User: The target is a PepSY domain-containing protein from a Candidatus Woesearchaeota archaeon.

Target sequence: MDLKPALKKLESDSSFKEWHSQNNSTYFSYAFKIPQEMGSNDWQIGFYNKQKDRITTFAIVGDNIDIRPEEEIFKKEDMKVNEIQLDKVKMTFDDAISKANEFQEKNYPKDKSIKTIVILQNIPDFGNIWNITLVTEAFNTLNMKIDASNGKVIEHKLSSVFSFKQD

Starting minibinder: MEEFKKTLTPEELKVFERALEVFLSGGDVSKLSPKEKRVYRLFQQMQINEMSFDELKEEFRKILRSQ

Model: All structures and changes in binding here are computed predictions, unconfirmed by measurement.

User: The first trial is Gln45Arg, in the binder's third helix. What happens?

Model: Gln45 hydrogen-bonds to the backbone of target Glu72 and Phe74. With arginine, computed binding goes down. It bonds to target Tyr30 and forms a salt bridge with Glu71, but the binder shifts, and these contacts apparently cannot replace the backbone bonds.

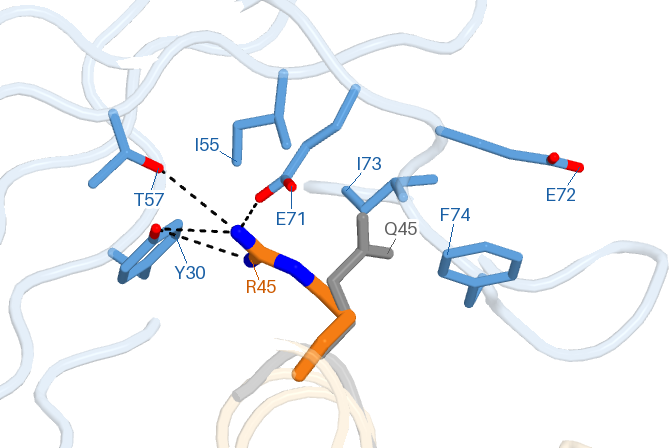
Gln45Arg, with the old side chain gray, the new one orange, and target residues including Tyr30, Glu71 and Phe74 blue. Dashes in these pictures mark polar contacts in a single prediction; the text counts only contacts that most of the models share.

User: What about Arg41Leu, in the same helix?

Model: Arg41 lies against target Arg68 and forms a salt bridge with Glu71. Predicted affinity falls. Leucine only grazes both residues, so the lost charge pairing is a likely cause.

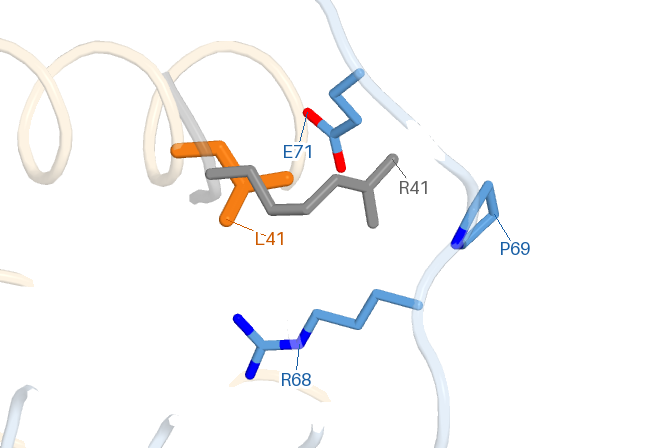
Arg41Leu beside target Arg68, Pro69 and Glu71.

User: And Gln47Lys, further along?

Model: Gln47 rests on target Ile117 and Ile119 and hydrogen-bonds to Thr133. The mutation is a predicted loss. Lysine keeps just a faint contact with Ile119, and its charge probably suits this largely nonpolar strand surface poorly.

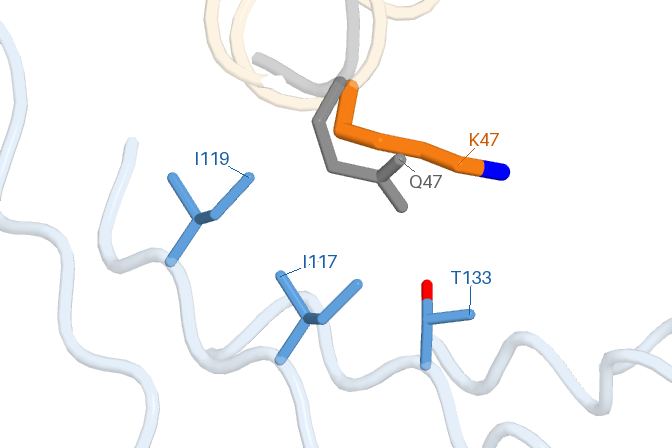
Gln47Lys with target Ile117, Ile119 and Thr133.

User: What does Gln45Thr do?

Model: It replaces the glutamine bonded to the backbone of target Glu72 and Phe74, and is predicted to destabilize the complex. No reliable bound arrangement emerges, though threonine may be too short to reach that backbone.

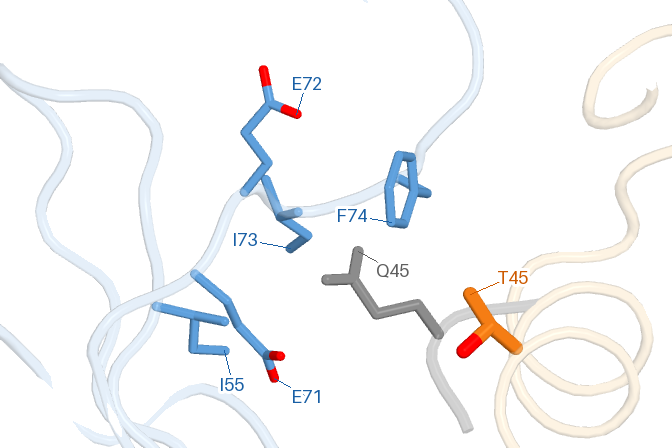
Gln45Thr near target Glu72, Ile73 and Phe74.

User: How does Glu50Lys fare, in the loop after the third helix?

Model: Glu50 forms a salt bridge with target Lys145. This variant is less likely to bind, by the model. Its placement is uncertain, but the charge reversal plausibly turns attraction into repulsion.

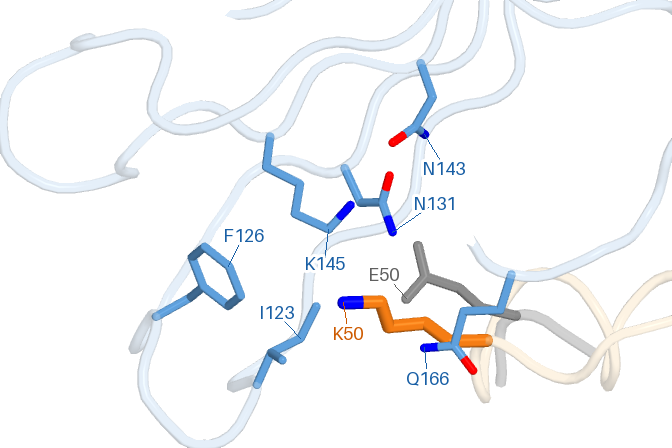
Glu50Lys near target Asn131, Asn143 and Lys145.

User: What about Leu24Arg, in the second helix?

Model: Leu24 only brushes target Lys115. Computed binding stays about level. Arginine reaches target Phe162 and Phe164 without evident benefit, so the mutation is not kept.

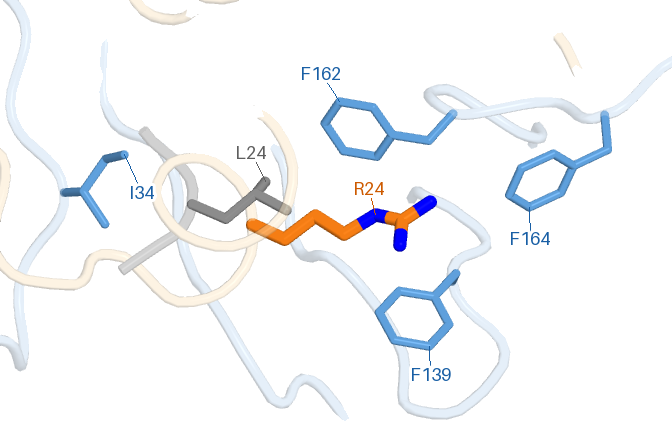
Leu24Arg with target Phe162 and Phe164.

User: And Asp54Glu, in the fourth helix?

Model: Asp54 has glancing contact with target Phe164 and Gln166. Predicted affinity is essentially unchanged, and aspartate stays. Glutamate finds no lasting partner, and keeping the charge at a peripheral position probably disturbs little.

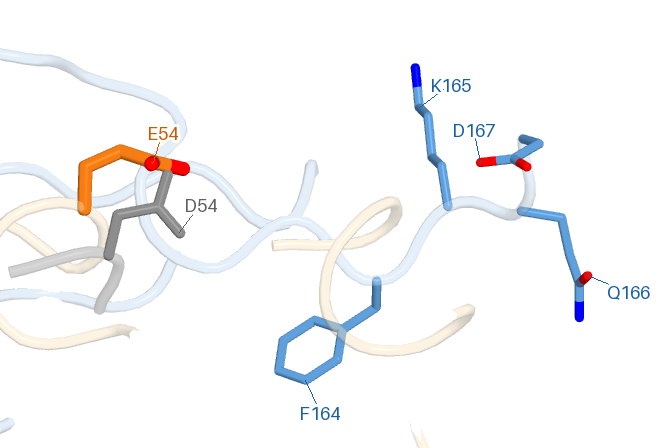
Asp54Glu near target Phe164 and Gln166.

User: What happens with Gln45Ala?

Model: Gln45 holds the target's loop through the backbone of Glu72 and Phe74. Computed binding drops. Alanine scarcely reaches Phe74 and has no amide to make those hydrogen bonds, which likely explains the loss.

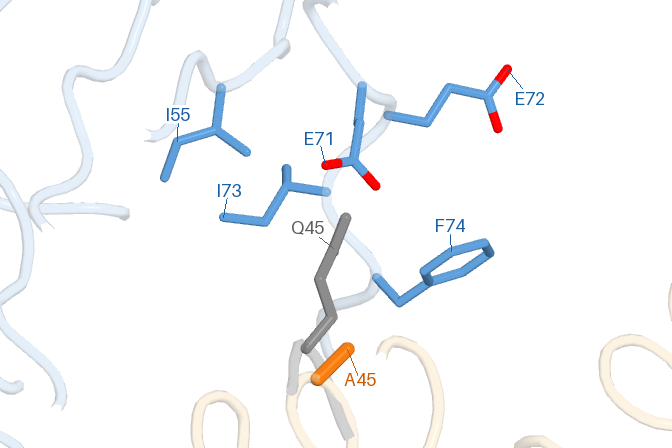
Gln45Ala beside target Glu72 and Phe74.

User: And Asp54Arg?

Model: Asp54 makes only those light contacts with target Phe164 and Gln166. The predicted loss is large, and the binder cannot be placed reliably. The contacts don't explain this, although the tolerance for glutamate suggests that charge matters.

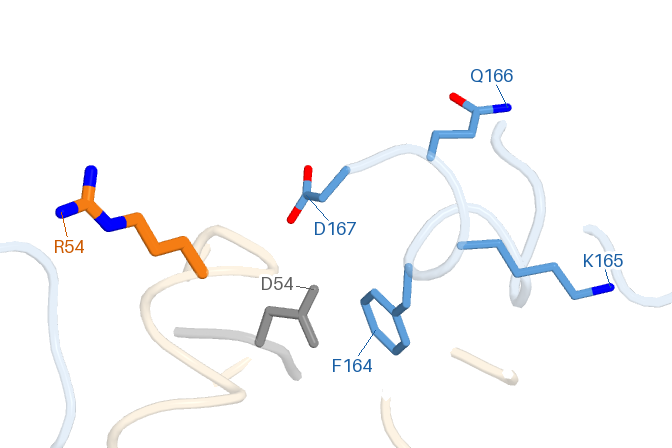
Asp54Arg with target Phe164, Lys165, Gln166 and Asp167.

User: What does Glu50Trp do?

Model: It removes the carboxylate paired with target Lys145, and predicted affinity falls. Tryptophan lies against target Met79, Ile123 and Lys145, while binder Gln44 loses its hydrogen bonds to target Gln44 and Arg68. The added packing seems a poor trade for the polar contacts.

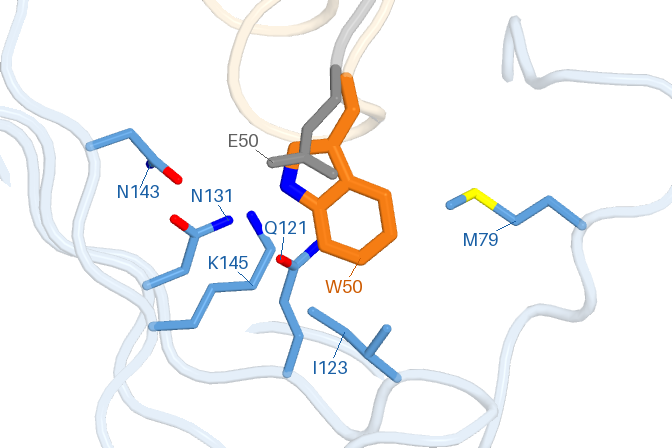
Glu50Trp among target Met79, Ile123 and Lys145.

User: How about Met51Glu, in the same loop?

Model: Met51 leans on target Lys75 and Lys76. Computed binding goes down sharply, leaving no dependable structure to inspect. Glutamate might seem a natural partner for lysines, but methionine may serve by covering their hydrocarbon stems.

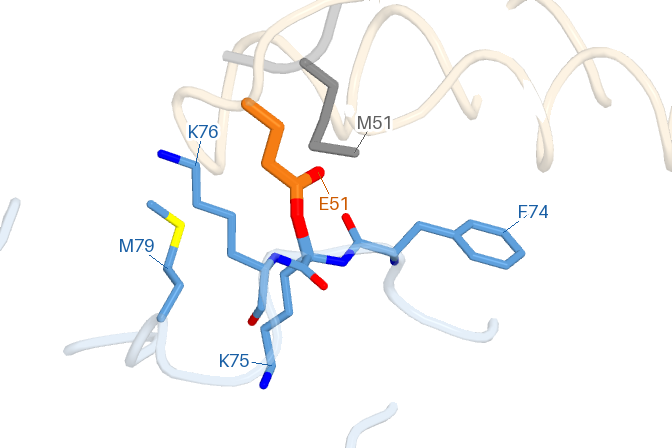
Met51Glu beside target Lys75 and Lys76.

User: And Asn49His, at the end of the third helix?

Model: Asn49 hydrogen-bonds to the backbone of target Phe74 and contacts Phe74 and Lys75. Histidine is predicted to destabilize the complex. It touches target Ile73 and Lys75 without the backbone bond, the binder shifts, and binder Gln44 loses its hydrogen bonds. The new packing probably offers too little in return.

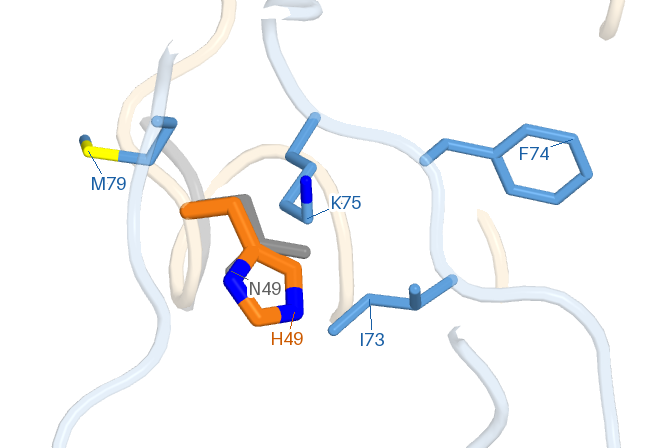
Asn49His with target Ile73, Phe74 and Lys75.

User: What happens with Gln47Phe?

Model: Gln47 sits on target Ile117 and Ile119 and bonds to Thr133. Predicted affinity rises, and this becomes the working design. Phenylalanine nestles against target Ile117, Thr133 and Phe162. An aromatic ring in these mostly nonpolar surroundings appears to be worth more than the hydrogen bond.

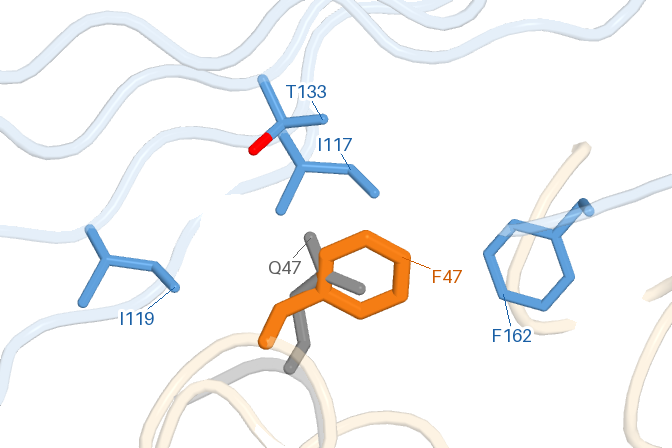
Gln47Phe among target Ile117, Ile119, Thr133 and Phe162.

User: On that background, what about the neighbouring Met46Tyr?

Model: Met46 contacts target Phe162. The result is a predicted loss. Tyrosine keeps that contact and adds a hydrogen bond to the Phe162 backbone, but the binder moves. Its Leu42 leaves target Phe74 and its Gln45 loses the bond to target Glu72, which may outweigh the addition.

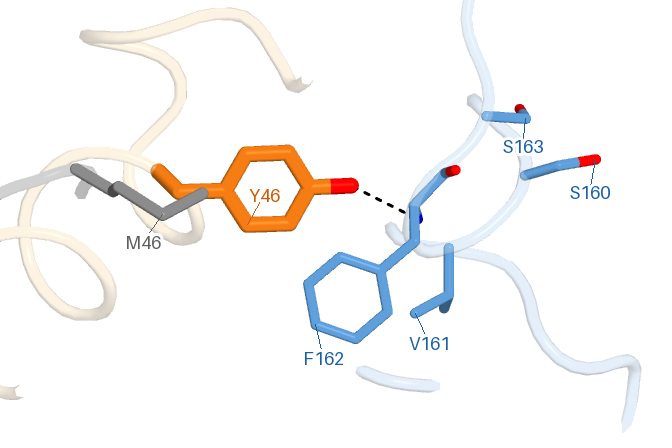
Met46Tyr near target Val161 and Phe162.

User: And Gln45Phe?

Model: In the working design, Gln45 bonds to the backbone of target Glu72 and Phe74 and also touches Ile73. By the model, the variant is less likely to bind. The ring contacts target Ile55, Glu71, Ile73 and Phe74, but packing apparently cannot stand in for glutamine's hydrogen bonds here.

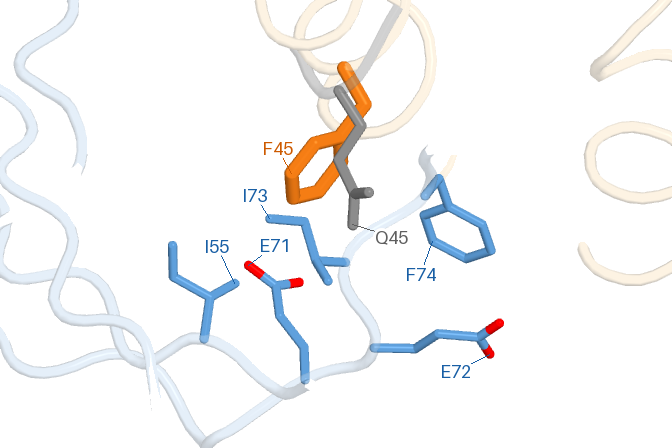
Gln45Phe with target Ile55, Glu71, Ile73 and Phe74.

User: What does Phe23Leu do, in the second helix?

Model: Phe23 rests against target Phe32 and Ile117. Computed binding goes up, so the mutation joins Gln47Phe in the working design. Leucine keeps the Phe32 contact, while binder Leu24 now meets target Ile117. The smaller side chain may let the helix settle more comfortably.

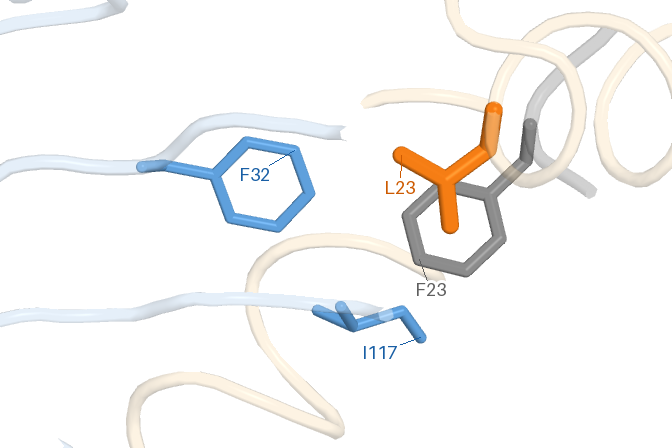
Phe23Leu beside target Phe32 and Ile117.

User: How does Asn49Tyr fare?

Model: Asn49 now touches target Ile73, Phe74 and Lys75, and still bonds to the Phe74 backbone. Tyrosine is predicted to stabilize the complex and is carried forward. It gives up that bond but lies against target Ile73, Lys75 and Met79, while binder Met51 gains contact with target Phe74. Reaching Met79, which histidine does not, may help compensate, though the two trials have different backgrounds.

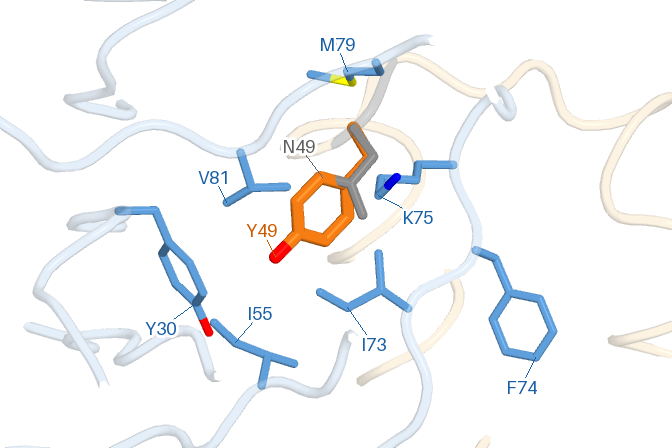
Asn49Tyr among target Ile73, Lys75 and Met79.

User: And Ser30Lys, in the loop before the third helix?

Model: Ser30 has no consistent contact with the target. Predicted affinity holds about steady, so serine stays. Lysine forms a salt bridge with target Asp66, perhaps too exposed to water to add much.

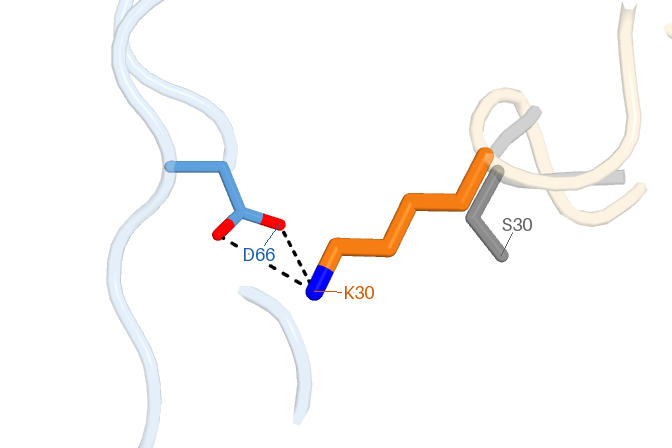
Ser30Lys beside target Asp66.

User: Which design is best overall?

Model: The one combining Gln47Phe, Phe23Leu and Asn49Tyr, which shows a large predicted gain over the start and a confidently modelled interface.

Its sequence: MEEFKKTLTPEELKVFERALEVLLSGGDVSKLSPKEKRVYRLFQQMFIYEMSFDELKEEFRKILRSQ

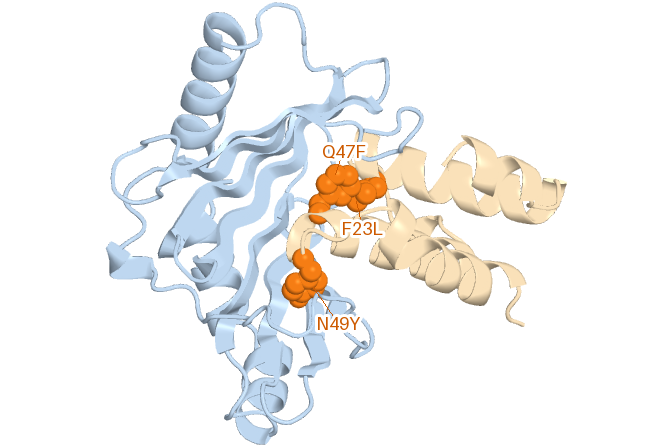
The final complex, with the target pale blue, the binder pale orange, and the side chains changed by Phe23Leu, Gln47Phe and Asn49Tyr as orange spheres.

User: So what does this target want from a binder?

Model: The predictions favor an interface centred on the binder's third helix, with nonpolar side chains fitted to each site. These are an aromatic ring at position 47 against target Ile117, Thr133 and Phe162, tyrosine at 49 reaching target Met79, and leucine at 23 on target Phe32.

They also favor keeping specific polar contacts. Binder Gln45 bonds to the backbone of target Glu72 and Phe74, and outperforms arginine, threonine, alanine and phenylalanine. Binder Arg41 and Glu50 pair with target Glu71 and Lys145, respectively. Binder Tyr40, Leu42, Gln44 and Ile48 also line the modelled interface, though no trial tests them.

The predictions argue against lysine at binder positions 47 or 50, and most strongly against glutamate at 51 or arginine at 54. Extra contacts from positions 24 and 30 bring no clear computed benefit, and a new contact that displaces Gln45's hydrogen bonds is best avoided.